Side-chain substitutions in a minibinder for a plant kinase

The target is a putative non-specific serine/threonine protein kinase from fabids, possibly a single domain of it.

Target sequence: MDPLFLILLLSLAITPPTSSSISDALSEGSSLSVEKPEDALISPGGVFTAGFHQVGNNSYCFAIWFNKPSSSSSPVSYQNRTIVWMANRDQPVNGKRSKLSLLKTGNLILTDAAQSHVWTTTTTSISPARLSLHDSGNLVLLNLKTKVVLWQSFDSPTDTLLPLQPFTRTAILVSTRSQSNFSSGFYKLFFDNDNLLRLLFDGPEISSVYWPNPA

Starting binder, the first template: GKIRYKYLPFEHPGIRIWVAVPEGDDERERLVRRLRAVLRKIFDIDMSDDFSDEAEAELEALQDEAIRLLRALGVNPTEEQVRRFKAKRPR

Predicted starting complex, target first:
């Protein structure tokens, strides 16, 4: 059995509607901060939110999740979020003064409370750039003049593929360590050198092809 | 854009692949949910290391159903894609 069939499931996606709206974008010279809970991007149709998600005591990841209203009987809880992407899953930022900043150089950086760089797109743009969250769940850094995509979250998936998200030979999905620990786990989904989709268990002591069943 | 979507996950150990279905399209949702169930059964047999004649017959029936469900959803896999999907499990 060839797991390429899982990729065919992605063709079932119907293009989500596009619309302009509220705080779906971050401009040059602006930032989103952990200490400001309202600092988030919401895609135009209200499908996804991009913002800081607490992953431990005083530690945070910049993440994307389905923008689903919580029940009125409980407060908004990061435990109820369905996370679909994280920038810094293996290097959480510490402290409430941590922030994601789009520099006037066109570089998108994630800094902790001590101003240490934890994650960056390593991008430059002479023309103004803008970071936008789309209803597809794609977080896109765009050169506003040329319309060239400088960086996008769909090119560096974590443990999840969304509708219309390409899964290419250069991409790898890596499971979480557990339901409560979003750091990189041991199950990996990727295309090998023979163009075969493989699910690999790559543990600390032993690695084995988990699916399809190894010969 | 005015169409709202319901998102359905295809879960593999620690990995999730999401499919969107227009809200109110009950037939398409039914087909996707059945396809999820069929693919889960295929995976379970594949992981069981059960190579009995009964398991192989069930696997083939489930594979054929998965292809029919994809076609009903408007996905037309090539003959090569079908052949690779139905390829005999390596022992």
């Amino acid at each position: 059995m060839d797991p390429l069939f899982l990729i065919l499931l992605l063709s079932l996606a119907i293009t989500p509607p596009t619309s302009s709206s509220i705080s779906d974008a971050l401009s040059e010279g602006s930032s989103l901060s952990v200490e400001k809970p309202e600092d988030a991007l919401i895609s135009p149709g209200g499908v996804f939110t991009a913002g800081f998600h607490q992953v431990g005591n005083n530690s945070y990841c910049f993440a994307i999740w389905f923008n689903k209203p919580s029940s009125s009987s409980s407060p908004v809880s990061y435990q109820n979020r369905t996370i679909v992407w994280m920038a810094n899953r293996d290097q959480p930022v510490n402290g409430k003064r941590s922030k994601l900043s789009l520099l006037k150089t066109g570089n998108l950086i994630l800094t902790d409370a001590a101003q240490s760089h934890v994650w960056t797109t390593t991008t430059t743009s002479i023309s103004p750039a803008r970071l936008s969250l789309h209803d597809s769940g794609n977080l896109v850094l765009l050169n506003l003049k040329t319309k060239v995509v400088l960086w996008q979250s769909f090119d560096s998936p974590t443990d999840t593929l969304l509708p219309l998200q390409p899964f290419t030979r250069t991409a790898i999905l890596v499971s979480t360590r557990s339901q409560s620990n979003f750091s990189s786990g041991f199950y990996k989904l990727f295309f090998d050198n023979d163009n075969l989709l493989r699910l690999l268990f790559d543990g600390p002591e032993i690695s084995s092809v988990y699916w399809p069943n190894p010969a | 854009g005015k169409i709202r979507y319901k998102y359905l996950p295809f879960e593999h150990p620690g990995i999730r692949i999401w499919v969107a279905v227009p809200e109110g399209d009950d037939e398409r949702e039914r087909l996707v949910r059945r396809l999820r169930a069929v693919l889960r059964k295929i995976f379970d047999i594949d992981m069981s290391d059960d190579f009995s004649d009964e398991a192989e017959a069930e696997l083939e029936a489930l594979q054929d159903e998965a292809i029919r469900l994809l076609r009903a959803l408007g996905v037309n896999p090539t003959e090569e894609q079908v052949r690779r999907f139905k390829a005999k499990r390596p022992r």

All structures and binding outcomes here are computed predictions, and none is a measurement.

Following Y7H and R91V, the target is predicted to be bound worse than by the template. In the binder's first strand, Tyr7 lies against the target's Val47, Phe66 and Pro163, and the smaller histidine loses Val47. Position 91 has no lasting target contact either way, so position 7 is the likelier cause, though the pairing leaves that unproven.

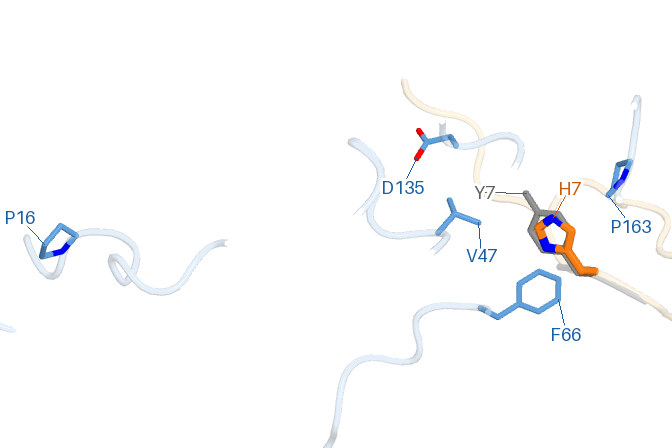
Y7H near the target's Val47, Phe66 and Pro163, with the old side chain gray, the new one orange and target residues blue. These views use one predicted model apiece and draw its polar contacts as dashes; the description keeps to bonds found in a majority of the models.

With D46Y, the binder's predicted affinity stays about where it was. Asp46, in its first helix, hydrogen-bonds to the target's Trp211 and, through its backbone, to Asn213. Tyrosine trades these bonds for packing against Trp211, apparently an even exchange.

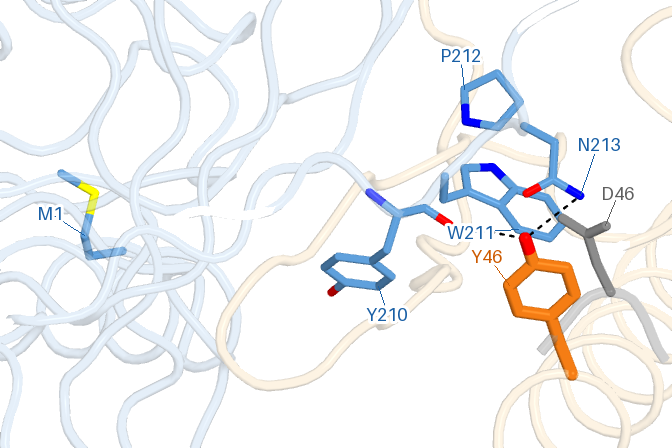
D46Y beside the target's Tyr210, Trp211 and Asn213.

If the binder undergoes R84K, the complex is expected to form about as readily. Arg84, in the third helix, makes a salt bridge with the target's Asp2, whereas lysine rests against the target's Leu196. The bridge also vanished with D46Y, so it seems to contribute little.

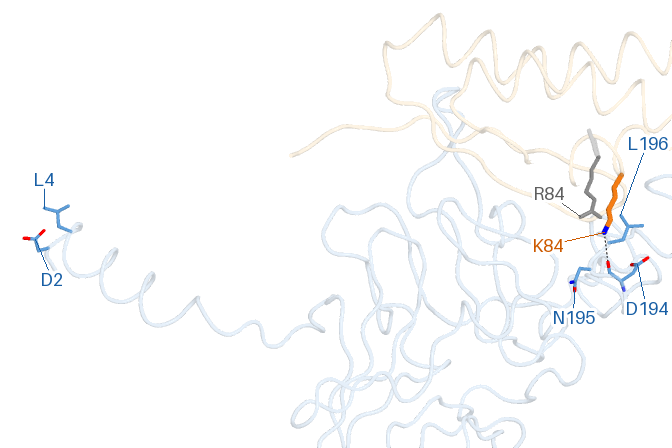
R84K with the target's Asp2 and Leu196.

What happens to modelled binding with Y7I and D46V is that it drops steeply. No reliable binding arrangement emerges, leaving no new contacts to read. The binder gives up both an aromatic ring and a hydrogen-bonding group, and this variant cannot separate their effects.

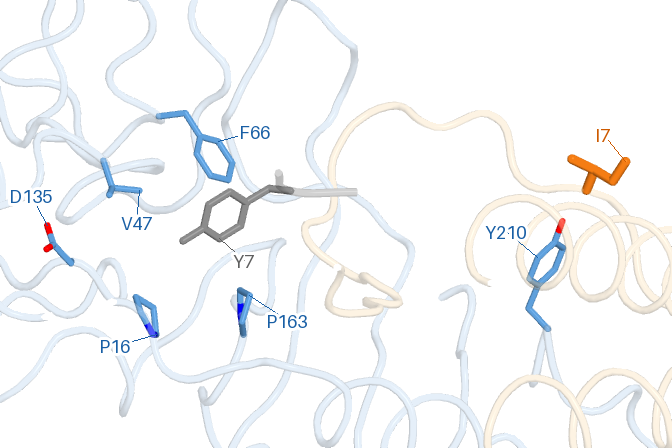
Y7I, overlaid on the template's pose, near the target's Val47, Phe66 and Pro163.

The H12E variant seems, in the model, to bind about as strongly as the template. At position 12 of the binder's first strand, histidine touches the target's Leu199, while glutamate touches Leu4. Neither polar side chain is a natural partner for leucine, which may explain the tie.

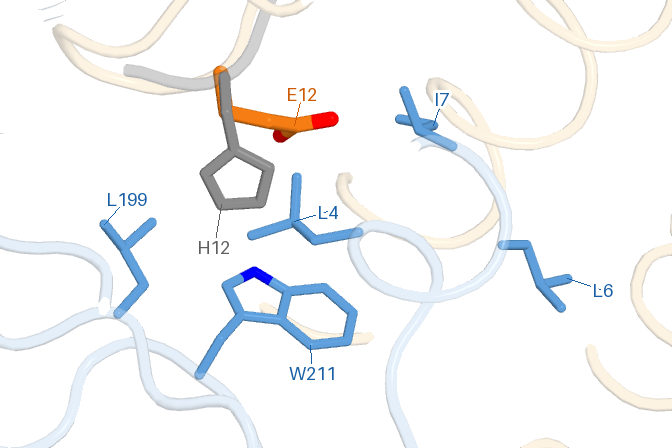
H12E among the target's Leu4, Leu199 and Trp211.

Following W18Y, the target is predicted to be bound better, and this variant becomes the template. In the binder's second strand, tyrosine keeps tryptophan's contacts with the target's Phe66, Leu162 and Pro163 and its backbone hydrogen bond to Leu161, but swaps Thr82 for Thr160. The smaller ring may let the strand settle closer, since the binder's Arg16 gains a hydrogen bond to the target's Thr160 and the binder's Ile15 reaches the target's Tyr187.

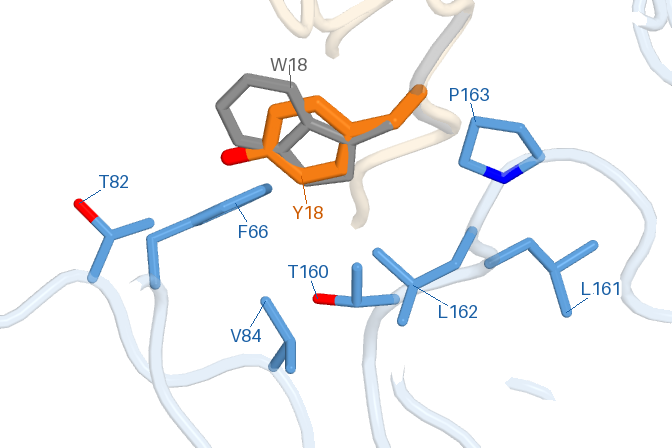
W18Y with the target's Phe66, Thr82, Thr160 and Pro163.

With L70S, computed affinity barely moves. In this template, Leu70 of the binder's second helix has no persistent target contact, and serine only grazes the target's Leu6, so there is little interface to lose.

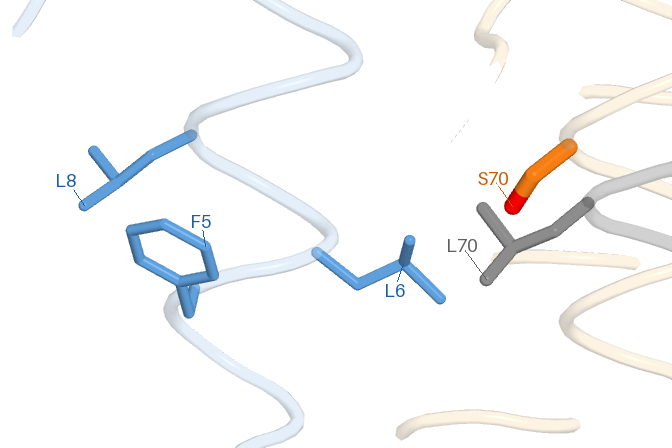
L70S near the target's Phe5, Leu6 and Leu8.

If the binder undergoes G14D, the complex is expected to form far less readily, and the model finds no convincing placement. Gly14 sits in the loop between the binder's strands, brushing the target's Asp159, Ser175 and Thr176. Aspartate could crowd this spot, repel Asp159 or strain a turn that needs glycine's flexibility.

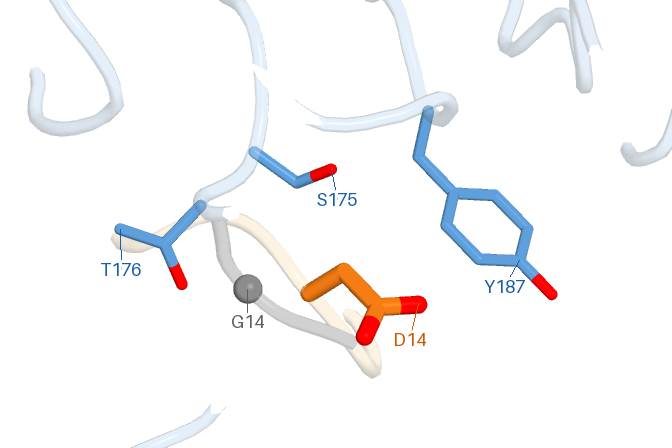
G14D beside the target's Ser175, Thr176 and Tyr187.

What happens to predicted binding with H12L is that it goes up, and the substitution joins the template. The binder's His12 had been touching the target's Leu199 and hydrogen-bonding to Tyr210. Leucine instead nestles against Leu189 and Trp211, while the binder's Pro13 picks up both former partners. A nonpolar side chain probably suits this greasy patch better than histidine or glutamate.

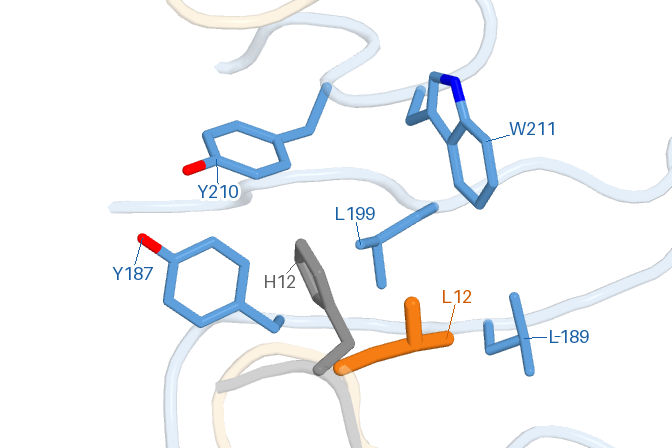
H12L among the target's Leu189, Leu199, Tyr210 and Trp211.

The variant with I15M and Y18H seems, by prediction, to bind about as strongly as the template. In the binder's second strand, methionine keeps isoleucine's contacts with the target's Leu173, Ser175, Tyr187 and Leu189, adding Asp159 and Val174. Histidine retains a flat ring against the target's Phe66, Leu162 and Pro163 but loses Thr160. Both may be neutral, or their effects may cancel.

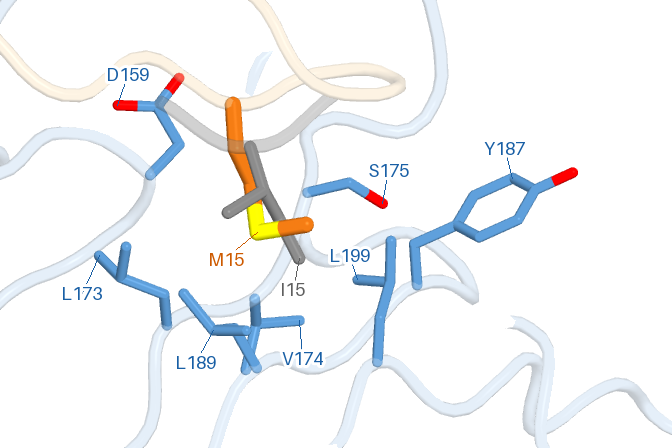
I15M with the target's Asp159, Leu173, Val174 and Tyr187.

Following R16H, the target is expected to be bound about as well. The binder's Arg16 hydrogen-bonds to the target's Thr160 and the backbone of Ile83, while histidine simply leans on Asp159 and Thr160. Both keep backbone-to-backbone bonds with Asp159 and Leu161, suggesting that the main chain matters most here.

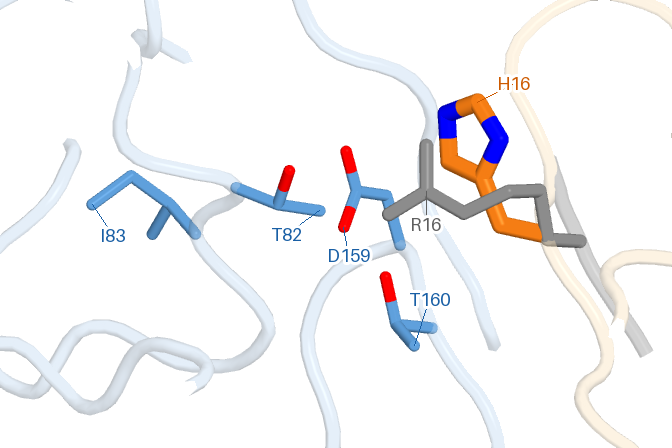
R16H near the target's Ile83, Asp159 and Thr160.

With Y18L, predicted affinity falls. Leucine touches the same target residues as the binder's Tyr18 and keeps the backbone bond, so its contacts do not explain the loss. Perhaps a flat ring fits Phe66 and Pro163 better than a branched chain, with tyrosine a better size than tryptophan.

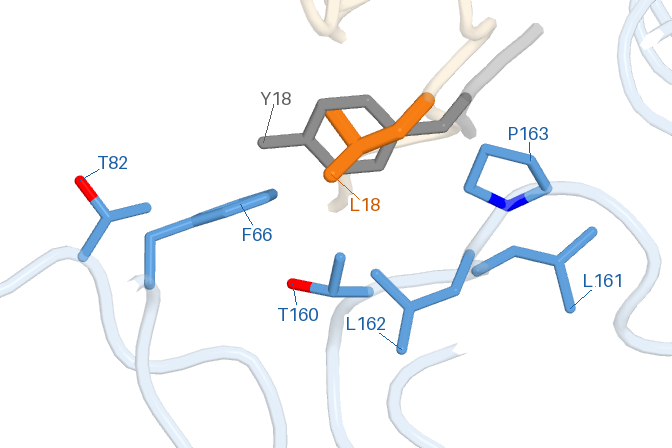
Y18L against the target's Phe66, Thr160, Leu162 and Pro163.

If the binder undergoes Y7I alone, the complex is predicted to form far less readily. Isoleucine holds on to the target's Phe66 but loses Val47 and Pro163. This substitution could account for the earlier collapse alongside D46V and, together with the histidine variant, suggests that the site needs tyrosine's broad ring and reach.

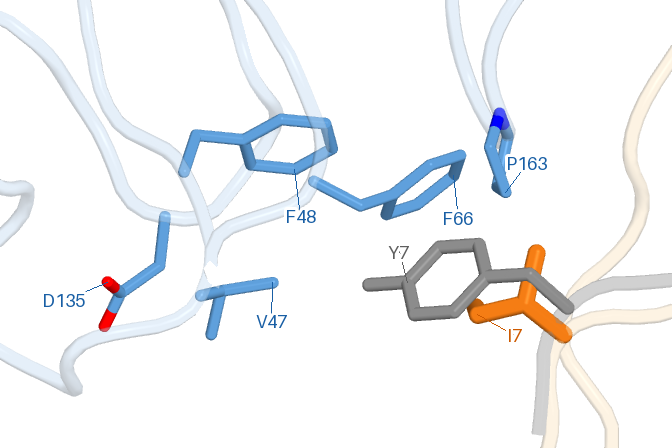
Y7I with the target's Val47, Phe66 and Pro163.

What happens to modelled binding with F10Y and R36F is that it rises, and both enter the template. Neither Phe10, in the binder's first strand, nor Arg36, in its first helix, had a stable target contact. Now Tyr10 meets the target's Leu4 and Ile7, and Phe36 also meets Ile7, plausibly shielding the nonpolar face of that helix. The pose shifts too, moving the binder's Leu12 off the target's Leu189 and onto Leu4. Neither substitution can take the credit alone.

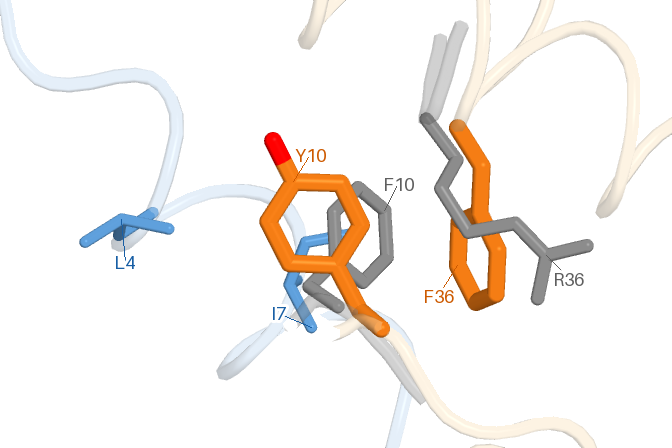
F10Y and R36F beside the target's Leu4 and Ile7.

The variant with L73F and P77S seems, in the model, to bind less strongly than the template. Leu73, in the binder's second helix, rests on the target's Leu10, and the loop residue Pro77 skims the target's Leu9. Neither replacement keeps its contact. Phenylalanine may be too bulky, or serine may loosen the loop.

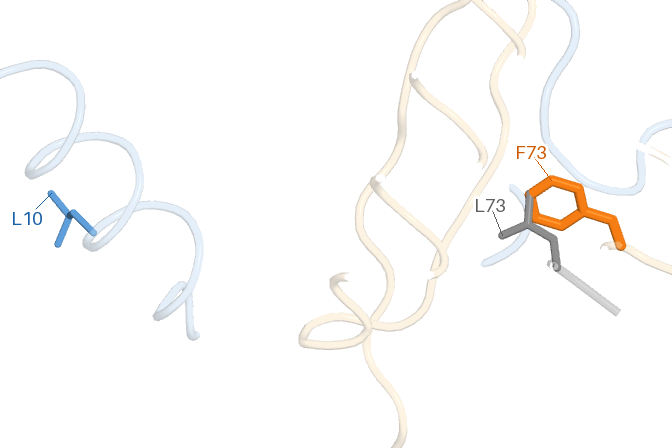
L73F near the target's Leu10.

The best design carries F10Y, H12L, W18Y and R36F. It has a confidently modelled interface and is predicted to bind far better than the starting binder.

Final sequence: GKIRYKYLPYELPGIRIYVAVPEGDDERERLVRRLFAVLRKIFDIDMSDDFSDEAEAELEALQDEAIRLLRALGVNPTEEQVRRFKAKRPR

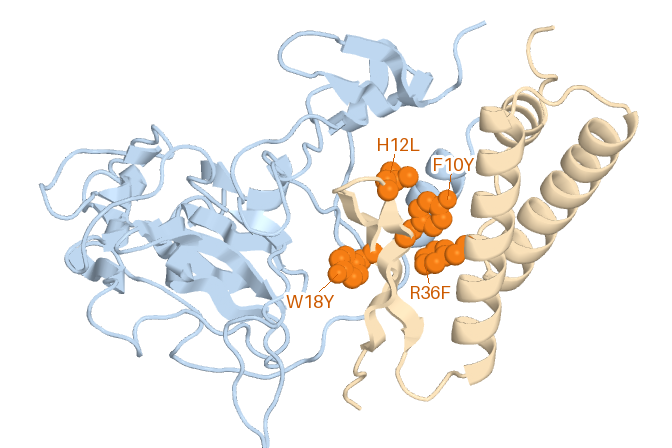
The whole final complex, with the target pale blue, the binder pale orange and side chains that differ from the start as orange spheres.

The predictions favor tyrosine at binder positions 7 and 18, against the target surface around Phe66 and Pro163, and a second strand whose backbone pairs with the target's Asp159 and Leu161. They also favor nonpolar cover for the target's N-terminal helix, supplied by the binder's Leu12, the Tyr10 and Phe36 pair, and probably Leu73. Binder positions 16, 46 and 84 look more forgiving, as did 70 before the pose shifted. The computed results argue against isoleucine at binder position 7, leucine at 18 and aspartate in place of Gly14, and more tentatively against histidine at 7 and the combination of L73F with P77S.